Nanobody swaps against a rhodanese-like domain-containing protein

The target is a rhodanese-like domain-containing protein from Nitrososphaerota.

Target sequence: MVKTINADELKKNRKNYVLIDVREQEELLGGNIRDSIHLPLGQLIRKARKTEKEEFGPEERHHLFLVLTKQVDVKKSLGKKICMYCSFGYRGSIAADELVKSGIKADIVNLEGGFAAWENHNGNSGTKTY

Starting nanobody, numbered sequentially along the chain: QVQLQESGGGLVQAGGSLRLSCTASGRTSSLKTMGWFRQAPGKEREFVATVIWRGGITDYADSVKGRFTISRDNAKNTVYLQMNSLKPEDTAVYYCAADPALSGSREEDYDYWGQGTQVTVSS

Predicted starting complex, target first:
């Protein structure tokens, strides 16, 4: 089973996570979570599979995955957990499972309810998110 | 501790090719990543290509994909940048960089730098 985190918990612990938006580029027009990196599901899977070299153990695969995203300070990010999100949680669950299948040793979670839940957490009265 | 020496820069016509070399000396056994960055006049230095020594994993800036190839020679502690189909916008000082960690496209992640070699592409 893929581990999850809800929006309340993520907001409280935001700086402990590398947050990955696995939606397609066009979906970002409606907003995204601040400081998330963007890596559509297909690209994420391809980069994870690139780490699947015999000579790399699970910690090195984690390190290399972060390098291949080209969007993070790797040295500052290695101590963080990884949280995936999409619009409602389905693709984020797939992304998390694919990282685990590639042997990447990190704490990997999916944002429960995706960006939709994040938006509701920040504004049950109709506020926007970042 | 680690010294990087670039060579192979020069003047070339648009559409032409050039091969850059970078040789590492000193305590090279600790290096895990080598790569190339470039800086055009009046611009910030930008990523070009990287190779992770173990496993031979390469990555490229989008602007050079399909035209540039990074490769390595472990016996000589040397990386190469083969630059094909050169354009005037490729004109820059090209810097070799190296790091003891698995590093990528961020110049801040590299501990060691060469002096740079000028590449000029005339139209």
């Amino acid at each position: 089973m893929v581990k999850t985190i809800n929006a309340d918990e993520l907001k409280k612990n935001r700086k402990n996570y590398v947050l990955i938006d696995v939606r397609e580029q066009e979906e970002l027009l409606g907003g995204n979570i601040r400081d998330s990196i963007h890596l559509p599901l297909g690209q994420l899977i391809r980069k994870a599979r690139k780490t699947e070299k015999e000579e790399f153990g699970p910690e090195e695969r984690h390190h290399l995955f972060l390098v291949l995203t080209k969007q993070v300070d790797v040295k500052k990010s290695l101590g963080k957990k990884i949280c995936m999100y999409c619009s409602f949680g389905y693709r984020g669950s797939i992304a998390a499972d694919e990282l685990v299948k590639s042997g990447i040793k990190a704490d990997i979670v999916n944002l429960e309810g995706g960006f939709a839940a994040w938006e509701n957490h920040n504004g049950n009265s109709g506020t926007k998110t970042y | 501790q680690v010294q990087l020496q670039e060579s192979g820069g020069g003047l070339v016509q648009a559409g032409g090719s050039l091969r850059l070399s970078c040789t590492a000396s000193g305590r090279t056994s600790s290096l895990k990543t080598m790569g190339w960055f470039r800086q055009a006049p009046g611009k910030e230095r930008e990523f070009v290509a990287t190779v992770i020594w173990r496993g031979g994993i390469t990555d490229y800036a989008d602007s050079v994909k399909g035209r540039f190839t990074i490769s390595r020679d472990n016996a000589k502690n040397t990386v190469y940048l083969q630059m094909n189909s050169l354009k005037p916008e490729d004109t820059a000082v090209y810097y070799c960089a190296a790091d003891p960690a698995l590093s990528g496209s961020r110049e801040e992640d590299y501990d060691y730098w060469g002096q740079g070699t000028q590449v000029t592409v005339s139209s």

All structures and outcomes here come from comparing computed models, and none is measured.

Round 1 makes the binder swaps R54->S in CDR2 and L102->I in CDR3. R54 forms a salt bridge with target E60, hydrogen-bonds to the E55 backbone and rests on F56. L102 lies against target H63 and bonds to it through its own backbone. After these swaps, the binder is predicted to bind more loosely. It has no reliable placement, so neither swap can be singled out.

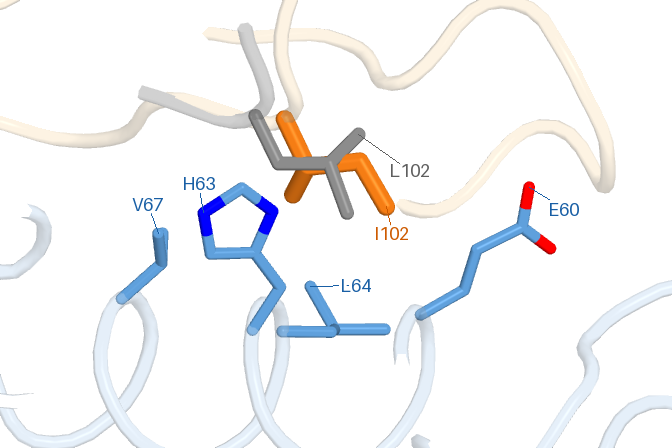
Binder L102->I near target E60, H63, L64 and V67, with the old side chain gray, the new one orange and the target blue. Throughout, dashed lines are the polar contacts of just the one model drawn; the description keeps to bonds found in a majority of the models.

Round 2 combines T33->F, R54->P and L102->F. T33, in CDR1, has no consistent target contact, while R54 and L102 again begin at target E60 and H63. These swaps weaken predicted binding. The model settles on no clear pose, leaving the cause open.

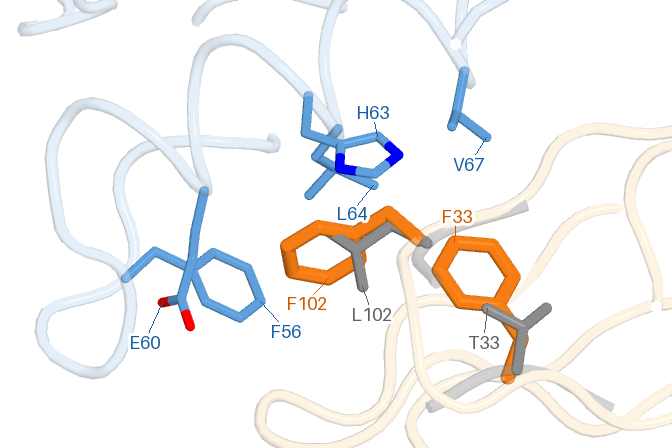
Binder L102->F and T33->F with target F56, E60, H63, L64 and V67.

Round 3 tries L102->Y alone, replacing the leucine against target H63. With this swap, predicted affinity stays about where it was, and the starting design remains the parent. The tyrosine hydrogen-bonds to target E60 and covers H63 and L64. Losing the backbone bond to H63, and binder I57's contact with L64, may offset that gain.

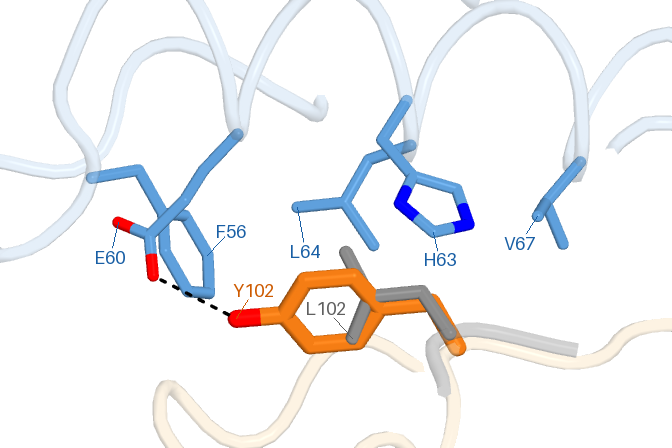
Binder L102->Y with target F56, E60, H63, L64 and V67.

Round 4 makes D59->L in CDR2, with A101->T and R106->G in CDR3. D59 and R106 form salt bridges with target K70 and D73 respectively, and A101 has no regular partner. After these swaps, the binder is expected to bind tighter and becomes the parent. L59 meets target V67, L68 and K70, T101 grazes H63 and K75, and G106 grazes V72. Binder D62 and D99 gain salt bridges to target K70 and K75, though binder T58 loses a backbone bond to target K50 and binder E108 nears the like-charged target D73. Nonpolar packing and new charge pairs may outweigh the losses, but no swap is isolated.

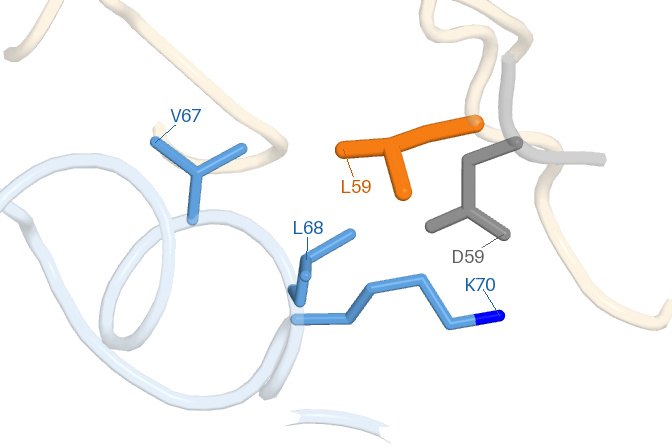
Binder D59->L with target V67, L68 and K70.

Round 5 pairs G55->A in CDR2 with L102->Y. G55 only brushes target K53 and E55, and L102 now rests on E60 and H63. The pair greatly strengthens predicted binding and is carried forward. A55 fits against target F56 and L64, and its backbone bonds to K53. Y102 covers target E60, H63 and L64, hydrogen-bonding to E60 and, through its backbone, H63. Binder I52 picks up target L64, while binder I57 shifts to L68. Since tyrosine alone changed little earlier, the gain probably depends on A55 or the altered parent.

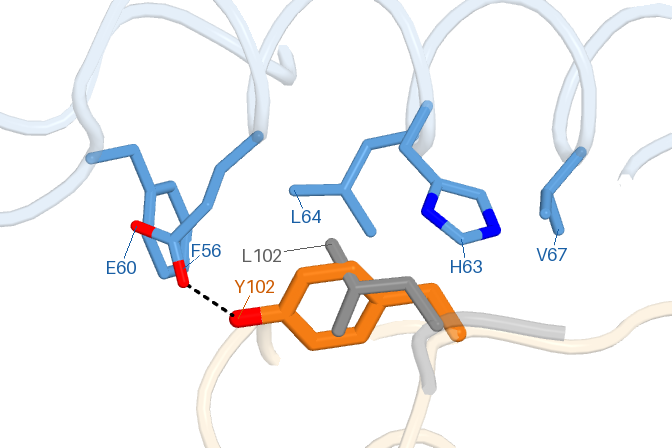
Binder L102->Y beside target F56, E60, H63, L64 and V67.

Round 6 makes I52->F, at a CDR2 residue touching target L64. With this swap, predicted affinity falls sharply. No dependable pose emerges, perhaps because the ring is too bulky for the space isoleucine fills.

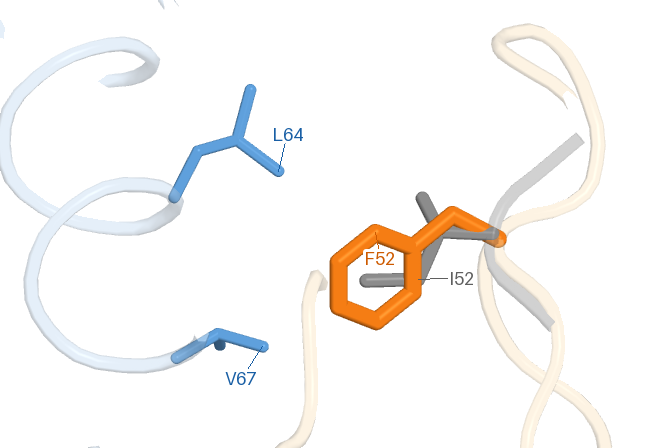
Binder I52->F, overlaid on the parent's pose, with target L64 and V67.

Round 7 combines Y102->I and S105->W in CDR3. Y102 spans target E60, H63 and L64, and S105 skims K70 and V72. After both swaps, the binder is predicted to bind much as before, and the parent stays. I102 lacks the hydrogen bond to E60 but keeps the other contacts and adds target F56. W105 lies on target V67 and K70 and bonds to the V67 backbone. Gains and losses may cancel.

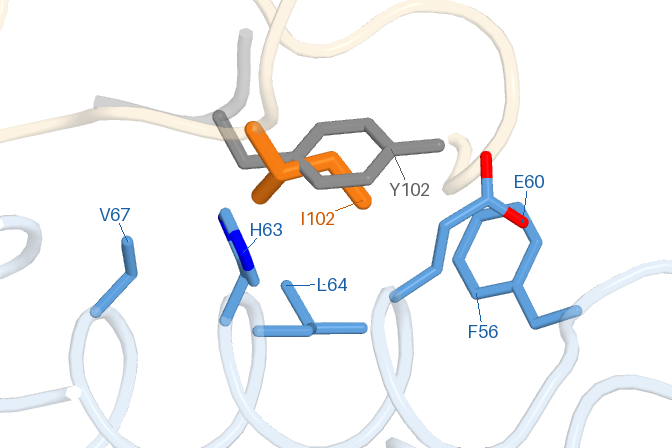
Binder Y102->I with target F56, E60, H63, L64 and V67.

Round 8 tries A55->L, where alanine sits against target F56 and L64 and bonds to K53. This swap greatly weakens predicted binding. The binder's placement becomes uncertain, and the site may have room for little more than a methyl group.

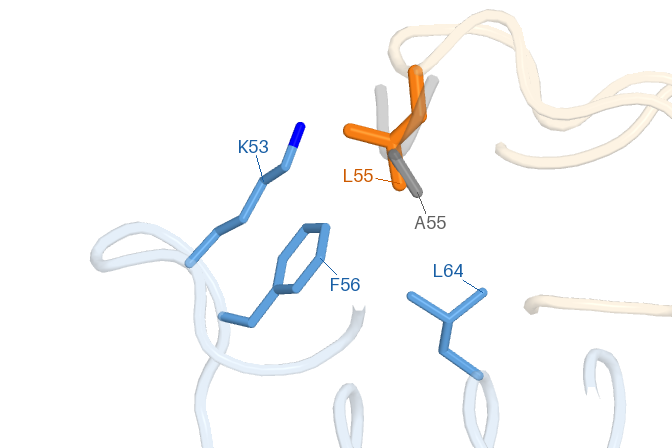
Binder A55->L with target K53, F56 and L64.

Round 9 makes Y102->S, replacing the ring that lies across target E60, H63 and L64. With this swap, computed affinity drops steeply. The model finds no convincing pose. Serine keeps a hydroxyl but is probably too short to reach E60 or cover the helix.

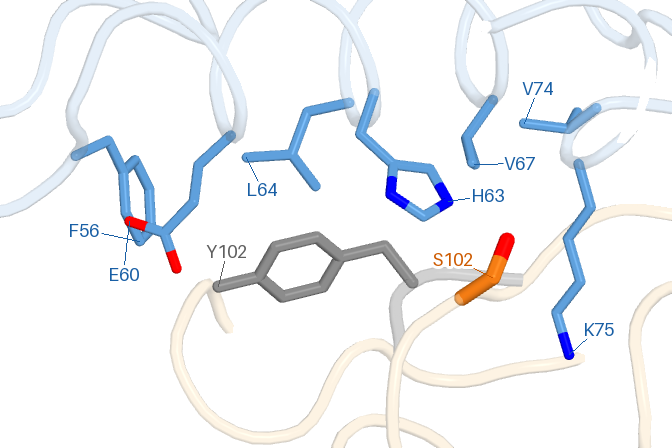
Binder Y102->S, overlaid on the parent's pose, with target residues including E60, H63 and L64.

Round 10 makes T101->V, at a residue lightly touching target H63 and K75. After this swap, the binder is expected to bind far more loosely. Valine rests against H63, so the contacts do not explain the drop. The side chains are similar in size, which suggests that threonine's hydroxyl matters.

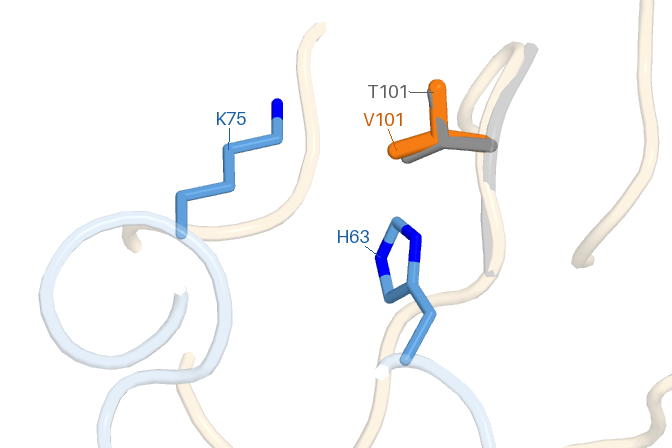
Binder T101->V with target H63 and K75.

Round 11 tries S105->V, where serine just reaches target K70 and V72. The swap strengthens predicted binding, and this design becomes the parent. Valine makes fuller contact with both, probably because its methyl groups suit V72 and the hydrocarbon stem of K70.

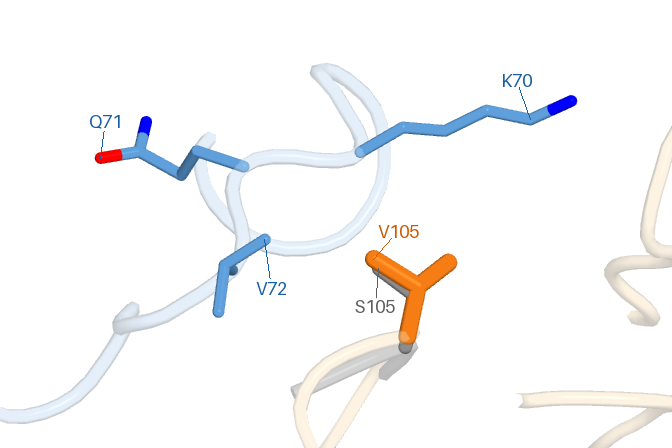
Binder S105->V with target K70, Q71 and V72.

Round 12 combines I52->M, I57->L and V105->F. On the target, I52 touches L64, I57 touches L68, and V105 touches K70 and V72. With these swaps, predicted affinity falls a long way. There is no trustworthy pose to read. All the positions stay nonpolar, so shape is a plausible cause.

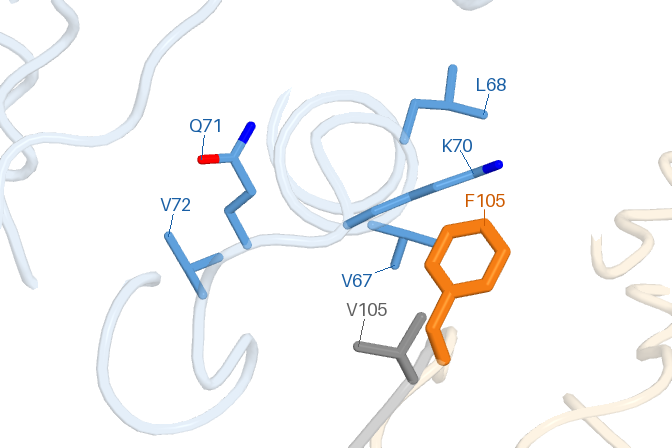
Binder V105->F with target V67, L68, K70, Q71 and V72.

Round 13 pairs A55->I with Y102->F. Alongside their packing, A55 hydrogen-bonds to target K53 and Y102 to E60. After these swaps, the modelled binder holds much more loosely. Both new residues touch target F56 and L64, but those hydrogen bonds are gone, and binder I52 and D109 lose their packing against target L64 and K75. Crowding at 55, the missing hydroxyl or both could be responsible.

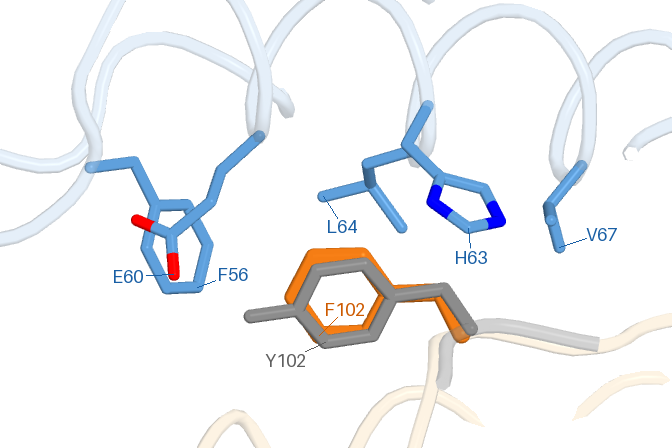
Binder Y102->F with target F56, E60, H63, L64 and V67.

Round 14 makes T101->V and V105->I. T101 brushes target H63 and K75, and V105 sits on K70 and V72. The pair weakens predicted binding. V101 meets H63 and I105 adds target Q71, while binder D109 stops packing against K75. Given round 10, V101 is the likelier cause.

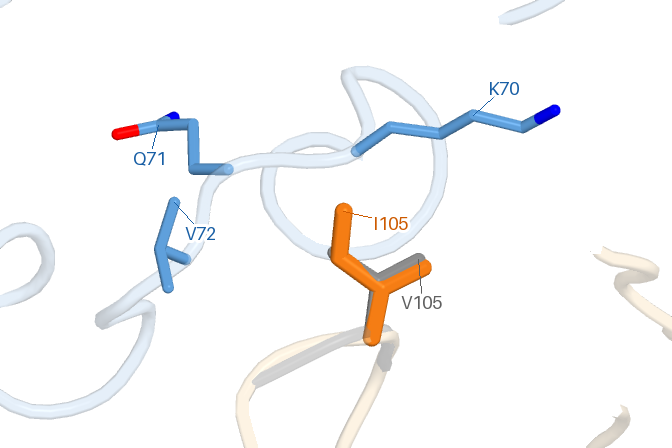
Binder V105->I with target K70, Q71 and V72.

Round 15 makes R54->L and I57->L. In this parent, R54 only skims target K53, E55 and F56, and I57 rests on L68. With these swaps, computed affinity falls sharply. L54 still grazes E55 and F56, and L57 keeps L68, but binder K32 loses its salt bridge to target E60. That indirect loss may contribute.

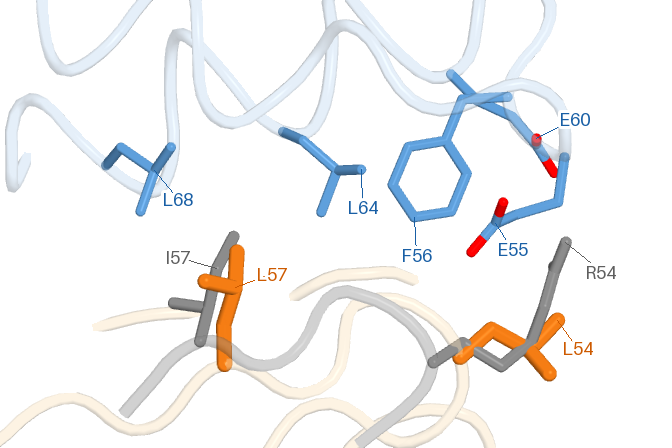
Binder I57->L and R54->L with target E55, F56, E60, L64 and L68.

Round 16 pairs Y102->F with G106->P. Y102 bonds to target E60 and H63, and G106 lightly touches V72. After these swaps, the binder is predicted to bind far more loosely. Its pose is unresolved. Phenylalanine lacks the hydroxyl and proline restricts the loop's backbone, and either could matter.

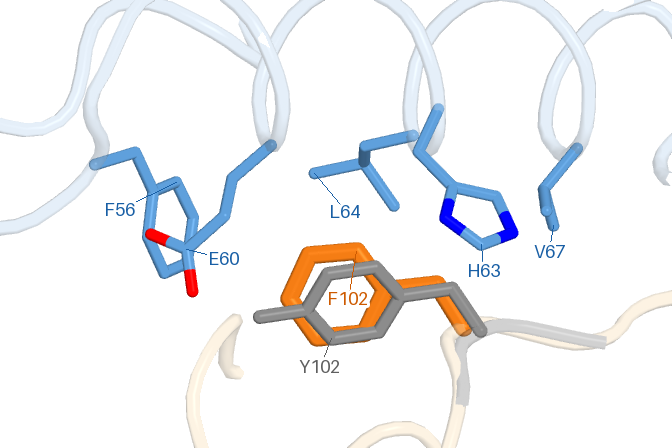
Binder Y102->F beside target F56, E60, H63, L64 and V67.

The best design comes from round 11 and carries G55->A, D59->L, A101->T, L102->Y, S105->V and R106->G. It is predicted to bind far better than the start, with moderate confidence in the modelled interface.

Final sequence: QVQLQESGGGLVQAGGSLRLSCTASGRTSSLKTMGWFRQAPGKEREFVATVIWRAGITLYADSVKGRFTISRDNAKNTVYLQMNSLKPEDTAVYYCAADPTYSGVGEEDYDYWGQGTQVTVSS

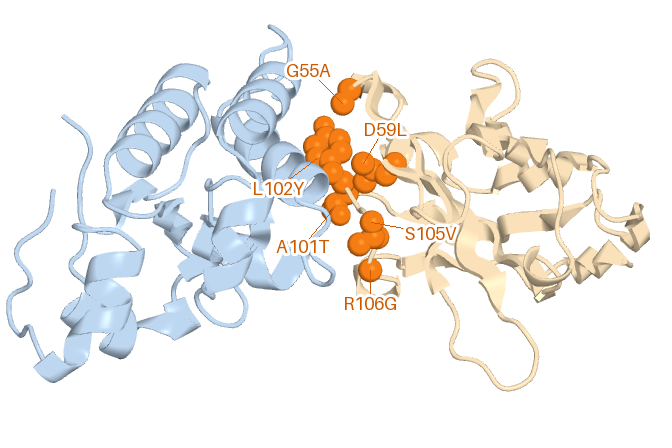
The final complex, with the target pale blue, the binder pale orange and side chains that differ from the start as orange spheres.

The predictions favor closely fitted nonpolar side chains on this target: binder A55 against F56 and L64, I52 against L64, I57 against L68, and V105 against K70 and V72. Binder position 102 favors enough bulk to cover target H63 and L64, with tyrosine also bonding to E60. Polar contacts complete the interface, as binder K32 pairs with target E60, binder D99 and D111 pair with target K75, and binder D109 bonds to the backbone of target V74 and K75. Binder L59, T101 and G106 are favored as a group.

In the binder, the predictions argue most directly against phenylalanine at 52, leucine at 55, valine at 101 and serine at 102. Replacing R54, or introducing L57, F102 or P106, also fares poorly, though each appears only alongside other swaps.